# A nanobody against a DUF3088 domain-containing protein

The starting design was a nanobody (VHH) that met its target, a DUF3088 domain-containing protein, mostly through its CDR3 loop.

Target sequence: MSRDILYLLKHDFREGPGAAFYCPECTQITGVLALYPQLRHALDVRYVDFPRPRAEIIALIGEANQSCPVLILGDAKRGRVKGVKVETFGDRRFVAGAEEIGKCFSQVHGVGRPH

Starting nanobody: QVQLQESGGGLVQAGGSLRLSCAASGSIISRYARGWYRQAPGKEREFVAGISRGGGPEYADSVKGRFTISRDNAKNTVYLQMNSLKPEDTAVYYCAVSRHSEPYFGYDGGKRLDYWGQGTQVTVSS

Predicted starting complex, target first:
């Protein structure tokens, strides 16, 4: 059984002149992982560089879905995730964006619910 | 409620220029990522140009070198400067905005674009 894969952007990425950036939505999810270490150990957490194309993500869920954060659901026998927008690409299911991922974490791993 | 207002469309001869504006108000803050899409009669809506939260521009191949996207945070407005216009640029041009950190601007109307304008007509005569 494969674990769910969580893709996050590496922090301190460059875009134009000035100071480095971090992805606010990825940071929101990183915060949840820090609060619930058991959740982090249950996931395959991967980091990608900011520039597109993001080949790893594209290979799994297509070019349109390479924005981070994104959670790619592993086991196809996993039940429905109630109240969470689950998207599909081929036979793969995924959850995009910090809000929906946070809801998914609460339901699947029993961590706190996003307020 | 209308939170995005496109303007600057019109009729222009091939080789000419137009500047489109996308003014935002309400809950749409100036540095949210914005994109321009267009739809010609009988065709699917397609990506034209986008500007990320960090100010990085992105362009469809068909407009690279001719169109320039820019942002004026003080006016909460994004511009599309369209030069060297061709008849195939004729379309209704739509502004779209995302609240998300890094939306996908893409072929089938993009992903995670939360707000769309009403559109402005651009017609390029031969």
């Amino acid at each position: 059984m494969s674990r769910d894969i969580l893709y996050l952007l590496k922090h301190d990425f460059r875009e134009g002149p000035g100071a480095a950036f971090y992805c606010p939505e990825c940071t929101q999810i990183t915060g949840v992982l820090a609060l619930y270490p058991q959740l982090r150990h249950a996931l395959d957490v991967r980091y990608v560089d900011f520039p597109r194309p993001r080949a790893e993500i594209i290979a799994l869920i297509g070019e349109a879905n390479q924005s981070c954060p994104v959670l790619i659901l592993g086991d196809a026998k996993r039940g429905r995730v109630k109240g969470v927008k689950v998207e599909t690409f081929g036979d793969r299911r995924f959850v995009a964006g910090a809000e929906e991922i946070g809801k998914c974490f609460s339901q699947v791993h029993g961590v706190g619910r996003p307020h | 409620q209308v939170q995005l207002q496109e303007s600057g469309g019109g009729l222009v001869q091939a080789g000419g220029s137009l500047r489109l504006s996308c003014a935002a108000s309400g809950s749409i803050i100036s540095r949210y990522a914005r994109g321009w899409y267009r739809q010609a009669p009988g065709k699917e809506r397609e990506f034209v140009a986008g500007i990320s939260r960090g100010g990085g521009p992105e362009y469809a191949d068909s407009v690279k070198g001719r169109f320039t996207i820019s942002r004026d945070n003080a006016k909460n407005t994004v511009y599309l400067q369209m030069n060297s216009l061709k008849p195939e640029d004729t379309a209704v041009y739509y502004c779209a905005v995302s609240r998300h950190s890094e939306p996908y601007f893409g072929y089938d109307g993009g992903k995670r674009l939360d707000y769309w304008g009403q559109g402005t007509q651009v017609t390029v005569s031969s």

Every structure and outcome here reflects a computational prediction of the interface, not a laboratory measurement. Numbering runs sequentially along each chain and follows no antibody scheme.

In CDR3, the binder's E102 formed salt bridges with target R52 and R54, rested against L9 and S67, and made backbone-mediated hydrogen bonds with R52, S67 and C68. Binder H100 and S101 hydrogen-bonded to target E25, while binder Y104 met target E63, A64 and S67. Binder K111 and R112 paired with target E87 and E25, respectively. From CDR2, binder S52 hydrogen-bonded to target E15.

Each candidate carried substitutions in the baseline, meaning the best nanobody up to that point.

## R99K, E102D and P103A

As a variant of the starting design, R99K with E102D and P103A was predicted to be a stronger binder. D102 kept the glutamate's contacts, including the salt bridges to target R52 and R54, with a side chain one carbon shorter. Binder position 99 still had no steady contact, and 103 still only grazed target R52 and S67. Binder S101 gained contact with target P24, while Y104 lost its packing against target E63 and A64 and its backbone bond to S67.

The shorter acid may have fitted better between the loop and the arginines, though no substitution was isolated. All three were carried forward.

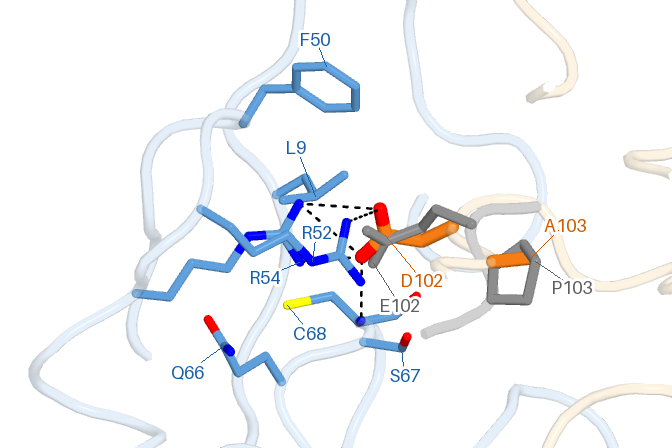
E102D and P103A near target L9, R52, R54, S67 and C68, with old side chains gray, new ones orange and target residues blue. In every panel, a dashed line is a polar contact in that particular model; the text follows the consensus of the predictions, so the two can differ.

## E58Y

With E58Y, recognition of the target was expected to continue essentially unaltered. Neither side chain at this CDR2 position made steady contact, which probably explains why trading an acid for an aromatic ring mattered little. Binder D108 gained a hydrogen bond to target S67 without evident benefit. The baseline stood.

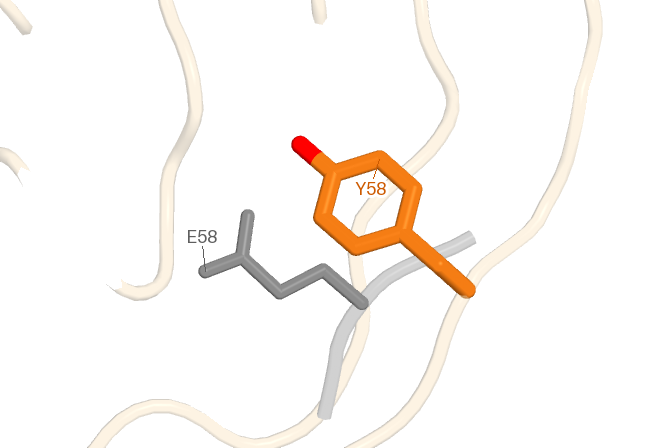
E58Y, with no target residue near enough to draw.

## G54K, D102H and Y107L

The candidate with G54K, D102H and Y107L was compared with the baseline, and its predicted binding was judged far worse. It could not be placed reliably on the target. Previously, binder G54 had skimmed target E15 and F21, and binder Y107 had leaned on target R52 and E63. Histidine at 102 removed the negative charge facing target R52 and R54, a plausible cause, although the other substitutions may have contributed. None was kept.

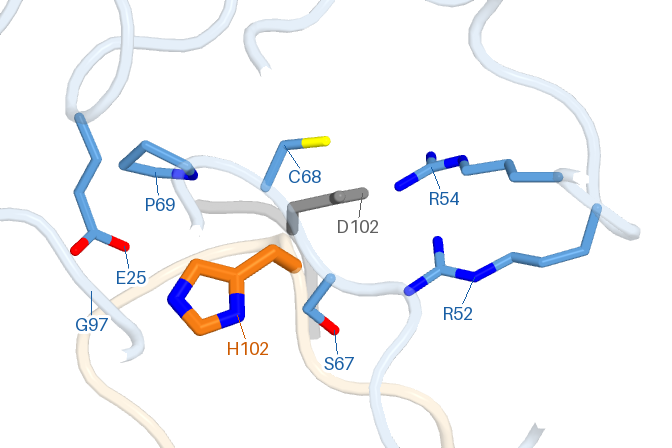
D102H laid onto the earlier design's pose, near target E25, R52, R54, S67 and C68.

## R53D, G54Q and Y107W

Together, R53D, G54Q and Y107W were a predicted setback. In CDR2, D53 lacked the arginine's faint touch on target P24, while Q54 settled against target F21. In CDR3, W107 kept the tyrosine's contacts with target R52 and E63 and added P53. Binder S101, however, lost its hydrogen bond to the backbone of target E25. Larger side chains thus added packing without improving the whole, and the baseline stayed.

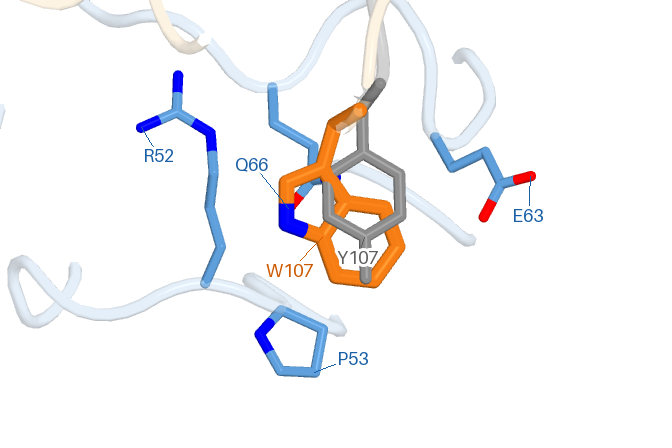
Y107W beside target R52, P53, E63 and Q66.

## G56D, K99R and D108H

The variant carrying G56D, K99R and D108H was modelled as a weaker binder. Where CDR2's G56 had only brushed target E15, D56 pressed a negative charge against that acid. Binder R99 gained a salt bridge to target E99, and H108 lost the aspartate's slight contact with target A64. Repulsion at E15 may have outweighed the new attraction. The candidate was dropped.

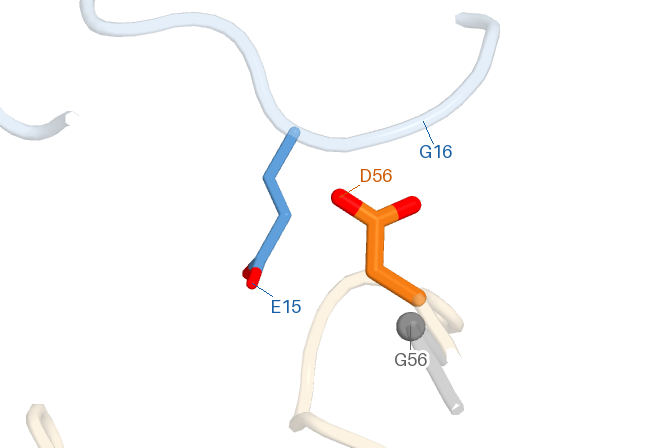
G56D beside target E15 and G16.

## P57T and Y104N

Once P57T and Y104N were made, recognition was predicted to improve. CDR2 position 57 had no steady contact before or after, and N104 lay against target R52 as the tyrosine had. Nearby, binder D108 gained a salt bridge to target R52 and a hydrogen bond to S67. A smaller residue at 104 may have let CDR3 settle differently, or removing proline may have relaxed CDR2. Both substitutions entered the baseline.

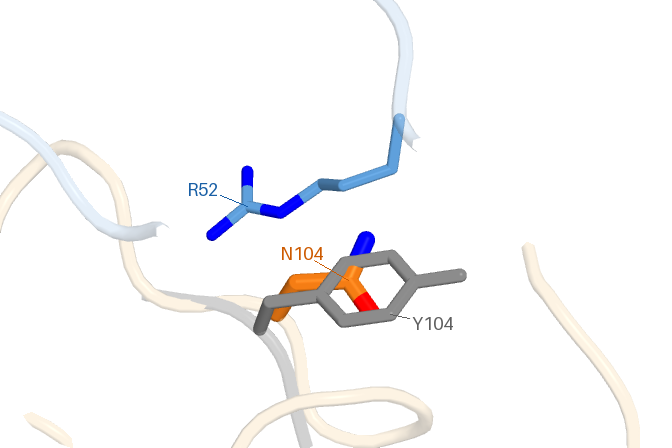
Y104N beside target R52.

## D102E and N104Q

Set against the new baseline, the candidate with D102E and N104Q had far worse computed binding. Each substitution lengthened a CDR3 side chain by one carbon. Q104 still lay against target R52, and E102 kept its salt bridges but lost the backbone hydrogen bond to target S67. Binder S101 also lost its hydrogen bonds to target E25. The extra length may have displaced the loop, suggesting that matching chemistry was not enough without matching reach. Neither was retained.

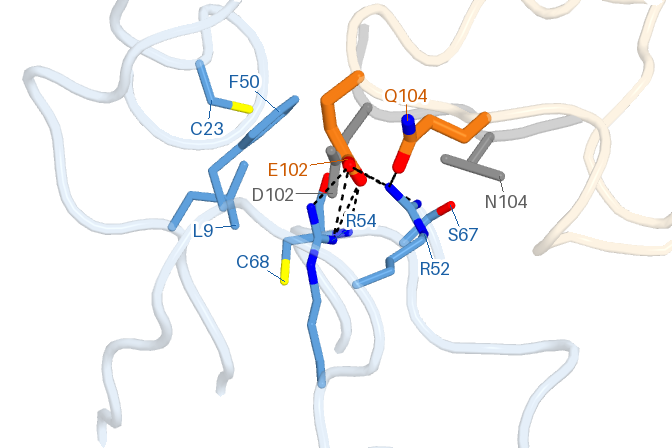
D102E and N104Q near target L9, R52, R54, S67 and C68.

## S52G, G54N and D108E

The combination of S52G, G54N and D108E was likely a step backward. Glycine removed binder S52's hydrogen bond to target E15, although N54 made its own and touched target F21. E108 kept the aspartate's interactions and also reached target A64 and the backbone of Q66 and S67, while binder D102 stopped packing against S67. The new contacts apparently did not repay the disturbance to existing ones, and the baseline held.

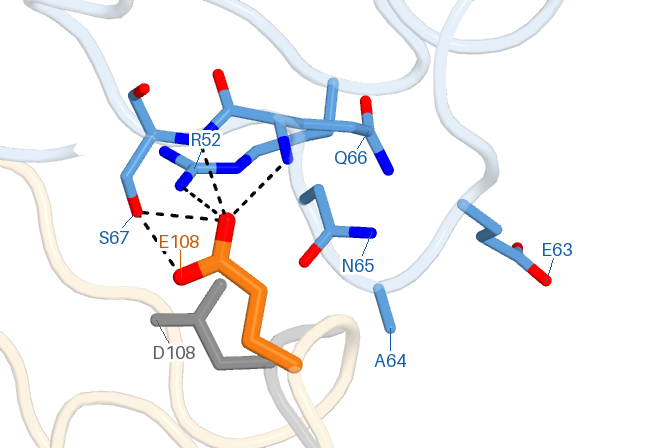
D108E near target R52, A64, Q66 and S67.

## G54K, G56H and S101I

G54K, G56H and S101I gave a much weaker binder in the prediction. K54 lay against target E15 and F21, but H56 lacked the glycine's backbone hydrogen bond to E15, and binder S52 lost its bond there too. I101 packed against target P24 and E25 and kept its own backbone bond, but had no hydroxyl to offer E25's backbone. Added bulk seemed to cost polar contacts in both loops. The candidate was set aside.

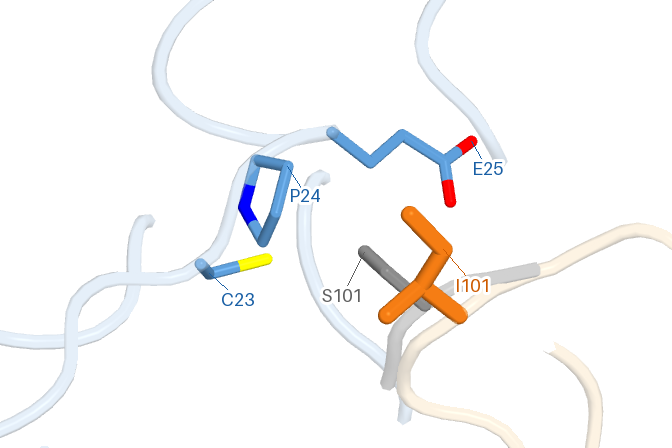
S101I beside target C23, P24 and E25.

## D102G

With D102G alone, recognition was expected to deteriorate sharply. No dependable bound arrangement emerged. Glycine removed the side chain that had paired with target R52 and R54 and rested on L9 and S67, and it probably loosened the loop as well. Because nothing else changed, the loss could be assigned to this position. The baseline kept D102.

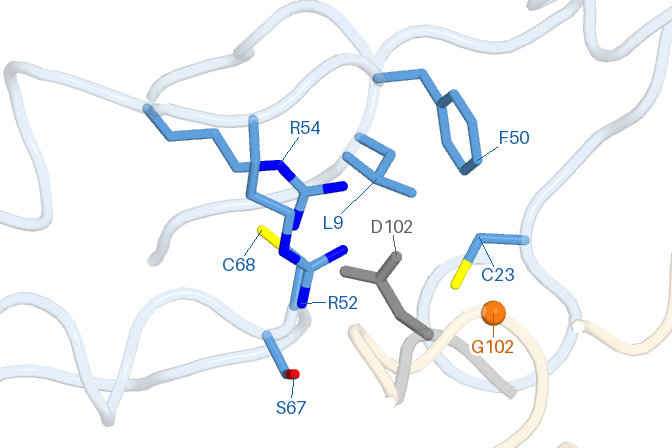
D102G laid onto the earlier design's pose, near target L9, R52, R54, S67 and C68.

## I28T, G54S and D102E

The candidate with I28T, G54S and D102E was assessed, and its modelled binding was judged far worse. Its placement was too uncertain to read contacts from. In the baseline, CDR1's I28 had no steady contact and G54 only grazed the target, so suspicion fell on lengthening the acid facing target R52 and R54. Glutamate had been accommodated in the starting design, however, and the other substitutions could share the blame. None was adopted.

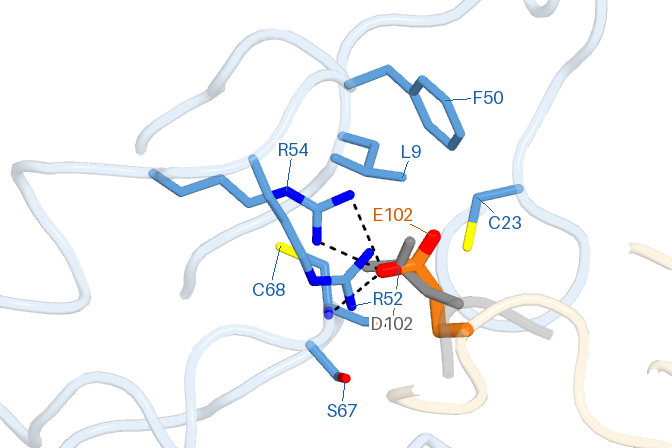
D102E near target L9, R52, R54, S67 and C68.

## L113V

L113V was a predicted improvement. Neither leucine nor the smaller valine, late in CDR3, touched the target steadily. Binder S101 exchanged a hydrogen bond to the backbone of target E25 for one to its side chain, and binder D108 lost its links to target R52 and S67. These contacts did not explain the gain. V113 joined the baseline.

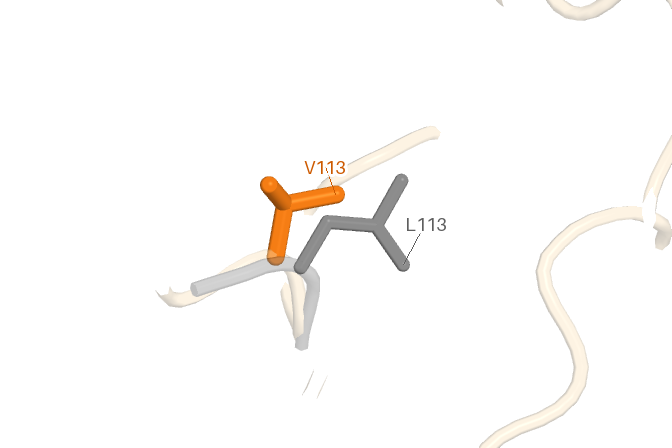
L113V, with no target residue close enough to show.

## I29V

As a variant of the baseline, I29V was computed to be about equally effective as a binder. This CDR1 position made no steady contact with either side chain, so trimming a methyl group presumably left the interface alone. The baseline was unchanged.

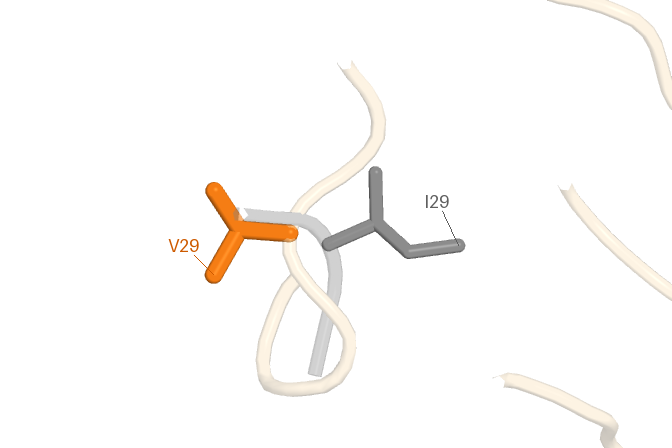
I29V, with no target residue within drawing range.

## I28T, A33P and R34M

After I28T, A33P and R34M, recognition was predicted to remain much the same. These CDR1 substitutions altered polarity, backbone freedom and charge, but none of the positions engaged the target steadily before or after. They were not carried forward.

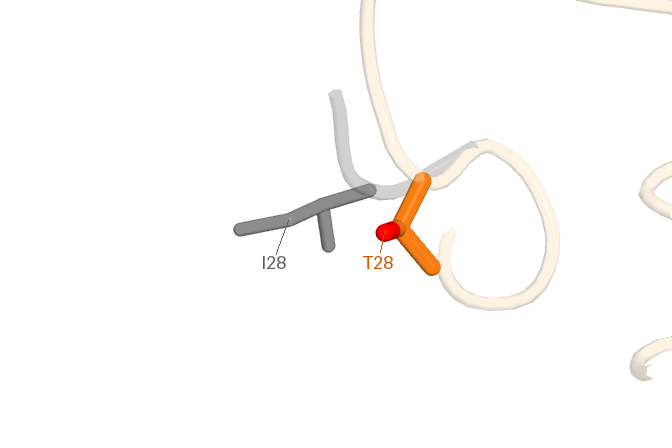
I28T, with no target residue near enough to appear.

## R53M, G55H and G56H

When R53M, G55H and G56H were weighed against the baseline, predicted binding came out worse. M53 traded a faint contact with target P24 for packing against F21, and H55 lost the glycine's light touch on target E15. H56 lay against E15 without the former backbone hydrogen bond. Binder H100 and Y107 gained packing against target E25 and E63, respectively, but S101 lost its hold on target P24 and E25. A bulkier CDR2 may have shifted CDR3. The baseline remained.

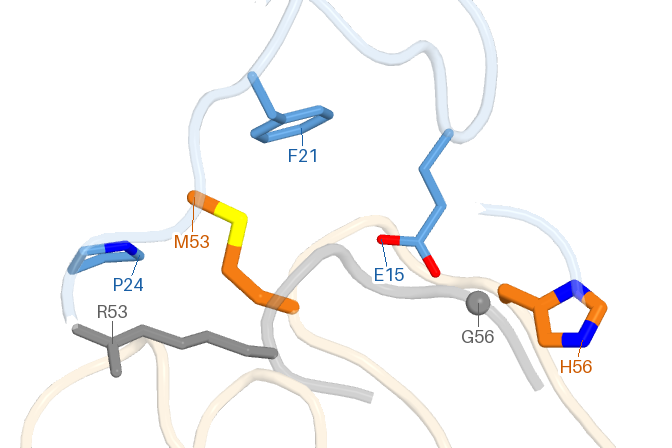
G56H and R53M near target E15, F21 and P24.

## The resulting design

The best design overall was the L113V candidate, which also carried P57T, R99K, E102D, P103A and Y104N. It was predicted to bind far better than the start, through a confidently modelled interface.

Final nanobody: QVQLQESGGGLVQAGGSLRLSCAASGSIISRYARGWYRQAPGKEREFVAGISRGGGTEYADSVKGRFTISRDNAKNTVYLQMNSLKPEDTAVYYCAVSKHSDANFGYDGGKRVDYWGQGTQVTVSS

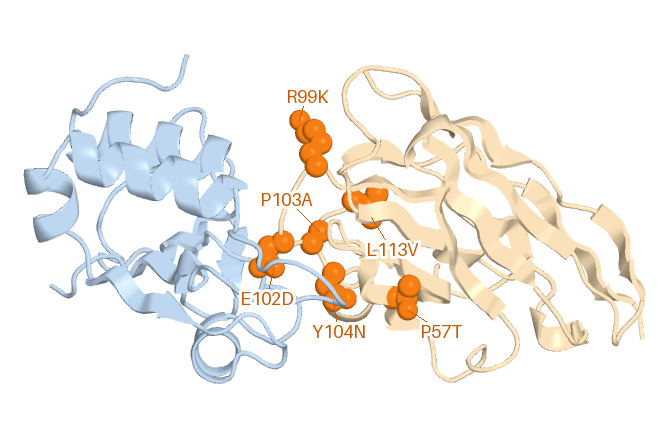
The whole final complex, with the target pale blue, the binder pale orange and side chains that differ from the start as orange spheres.

## What this target asked of a binder

Above all, the predictions favored aspartate at binder position 102, pairing with target R52 and R54 while lying against L9 and S67. Glycine there was very costly on its own, and candidates replacing the aspartate with histidine or glutamate also fared far worse, though always with other substitutions.

Around that anchor, the favored design had a small polar S101 against target P24 and E25, and N104 and Y107 against target R52. Its positively charged K111 and R112 paired with target E87, and K111 also hydrogen-bonded to target N65. In CDR2, the hydroxyl of S52 and the backbone of G56 held target E15.

The predictions disfavored an acid next to target E15, and every candidate that replaced binder glycines 54 to 56 lost ground, although none of those substitutions was tried alone. The CDR1-only candidates and E58Y made little difference. Overall, the predictions favored compact side chains that preserved the polar network over larger ones that added packing.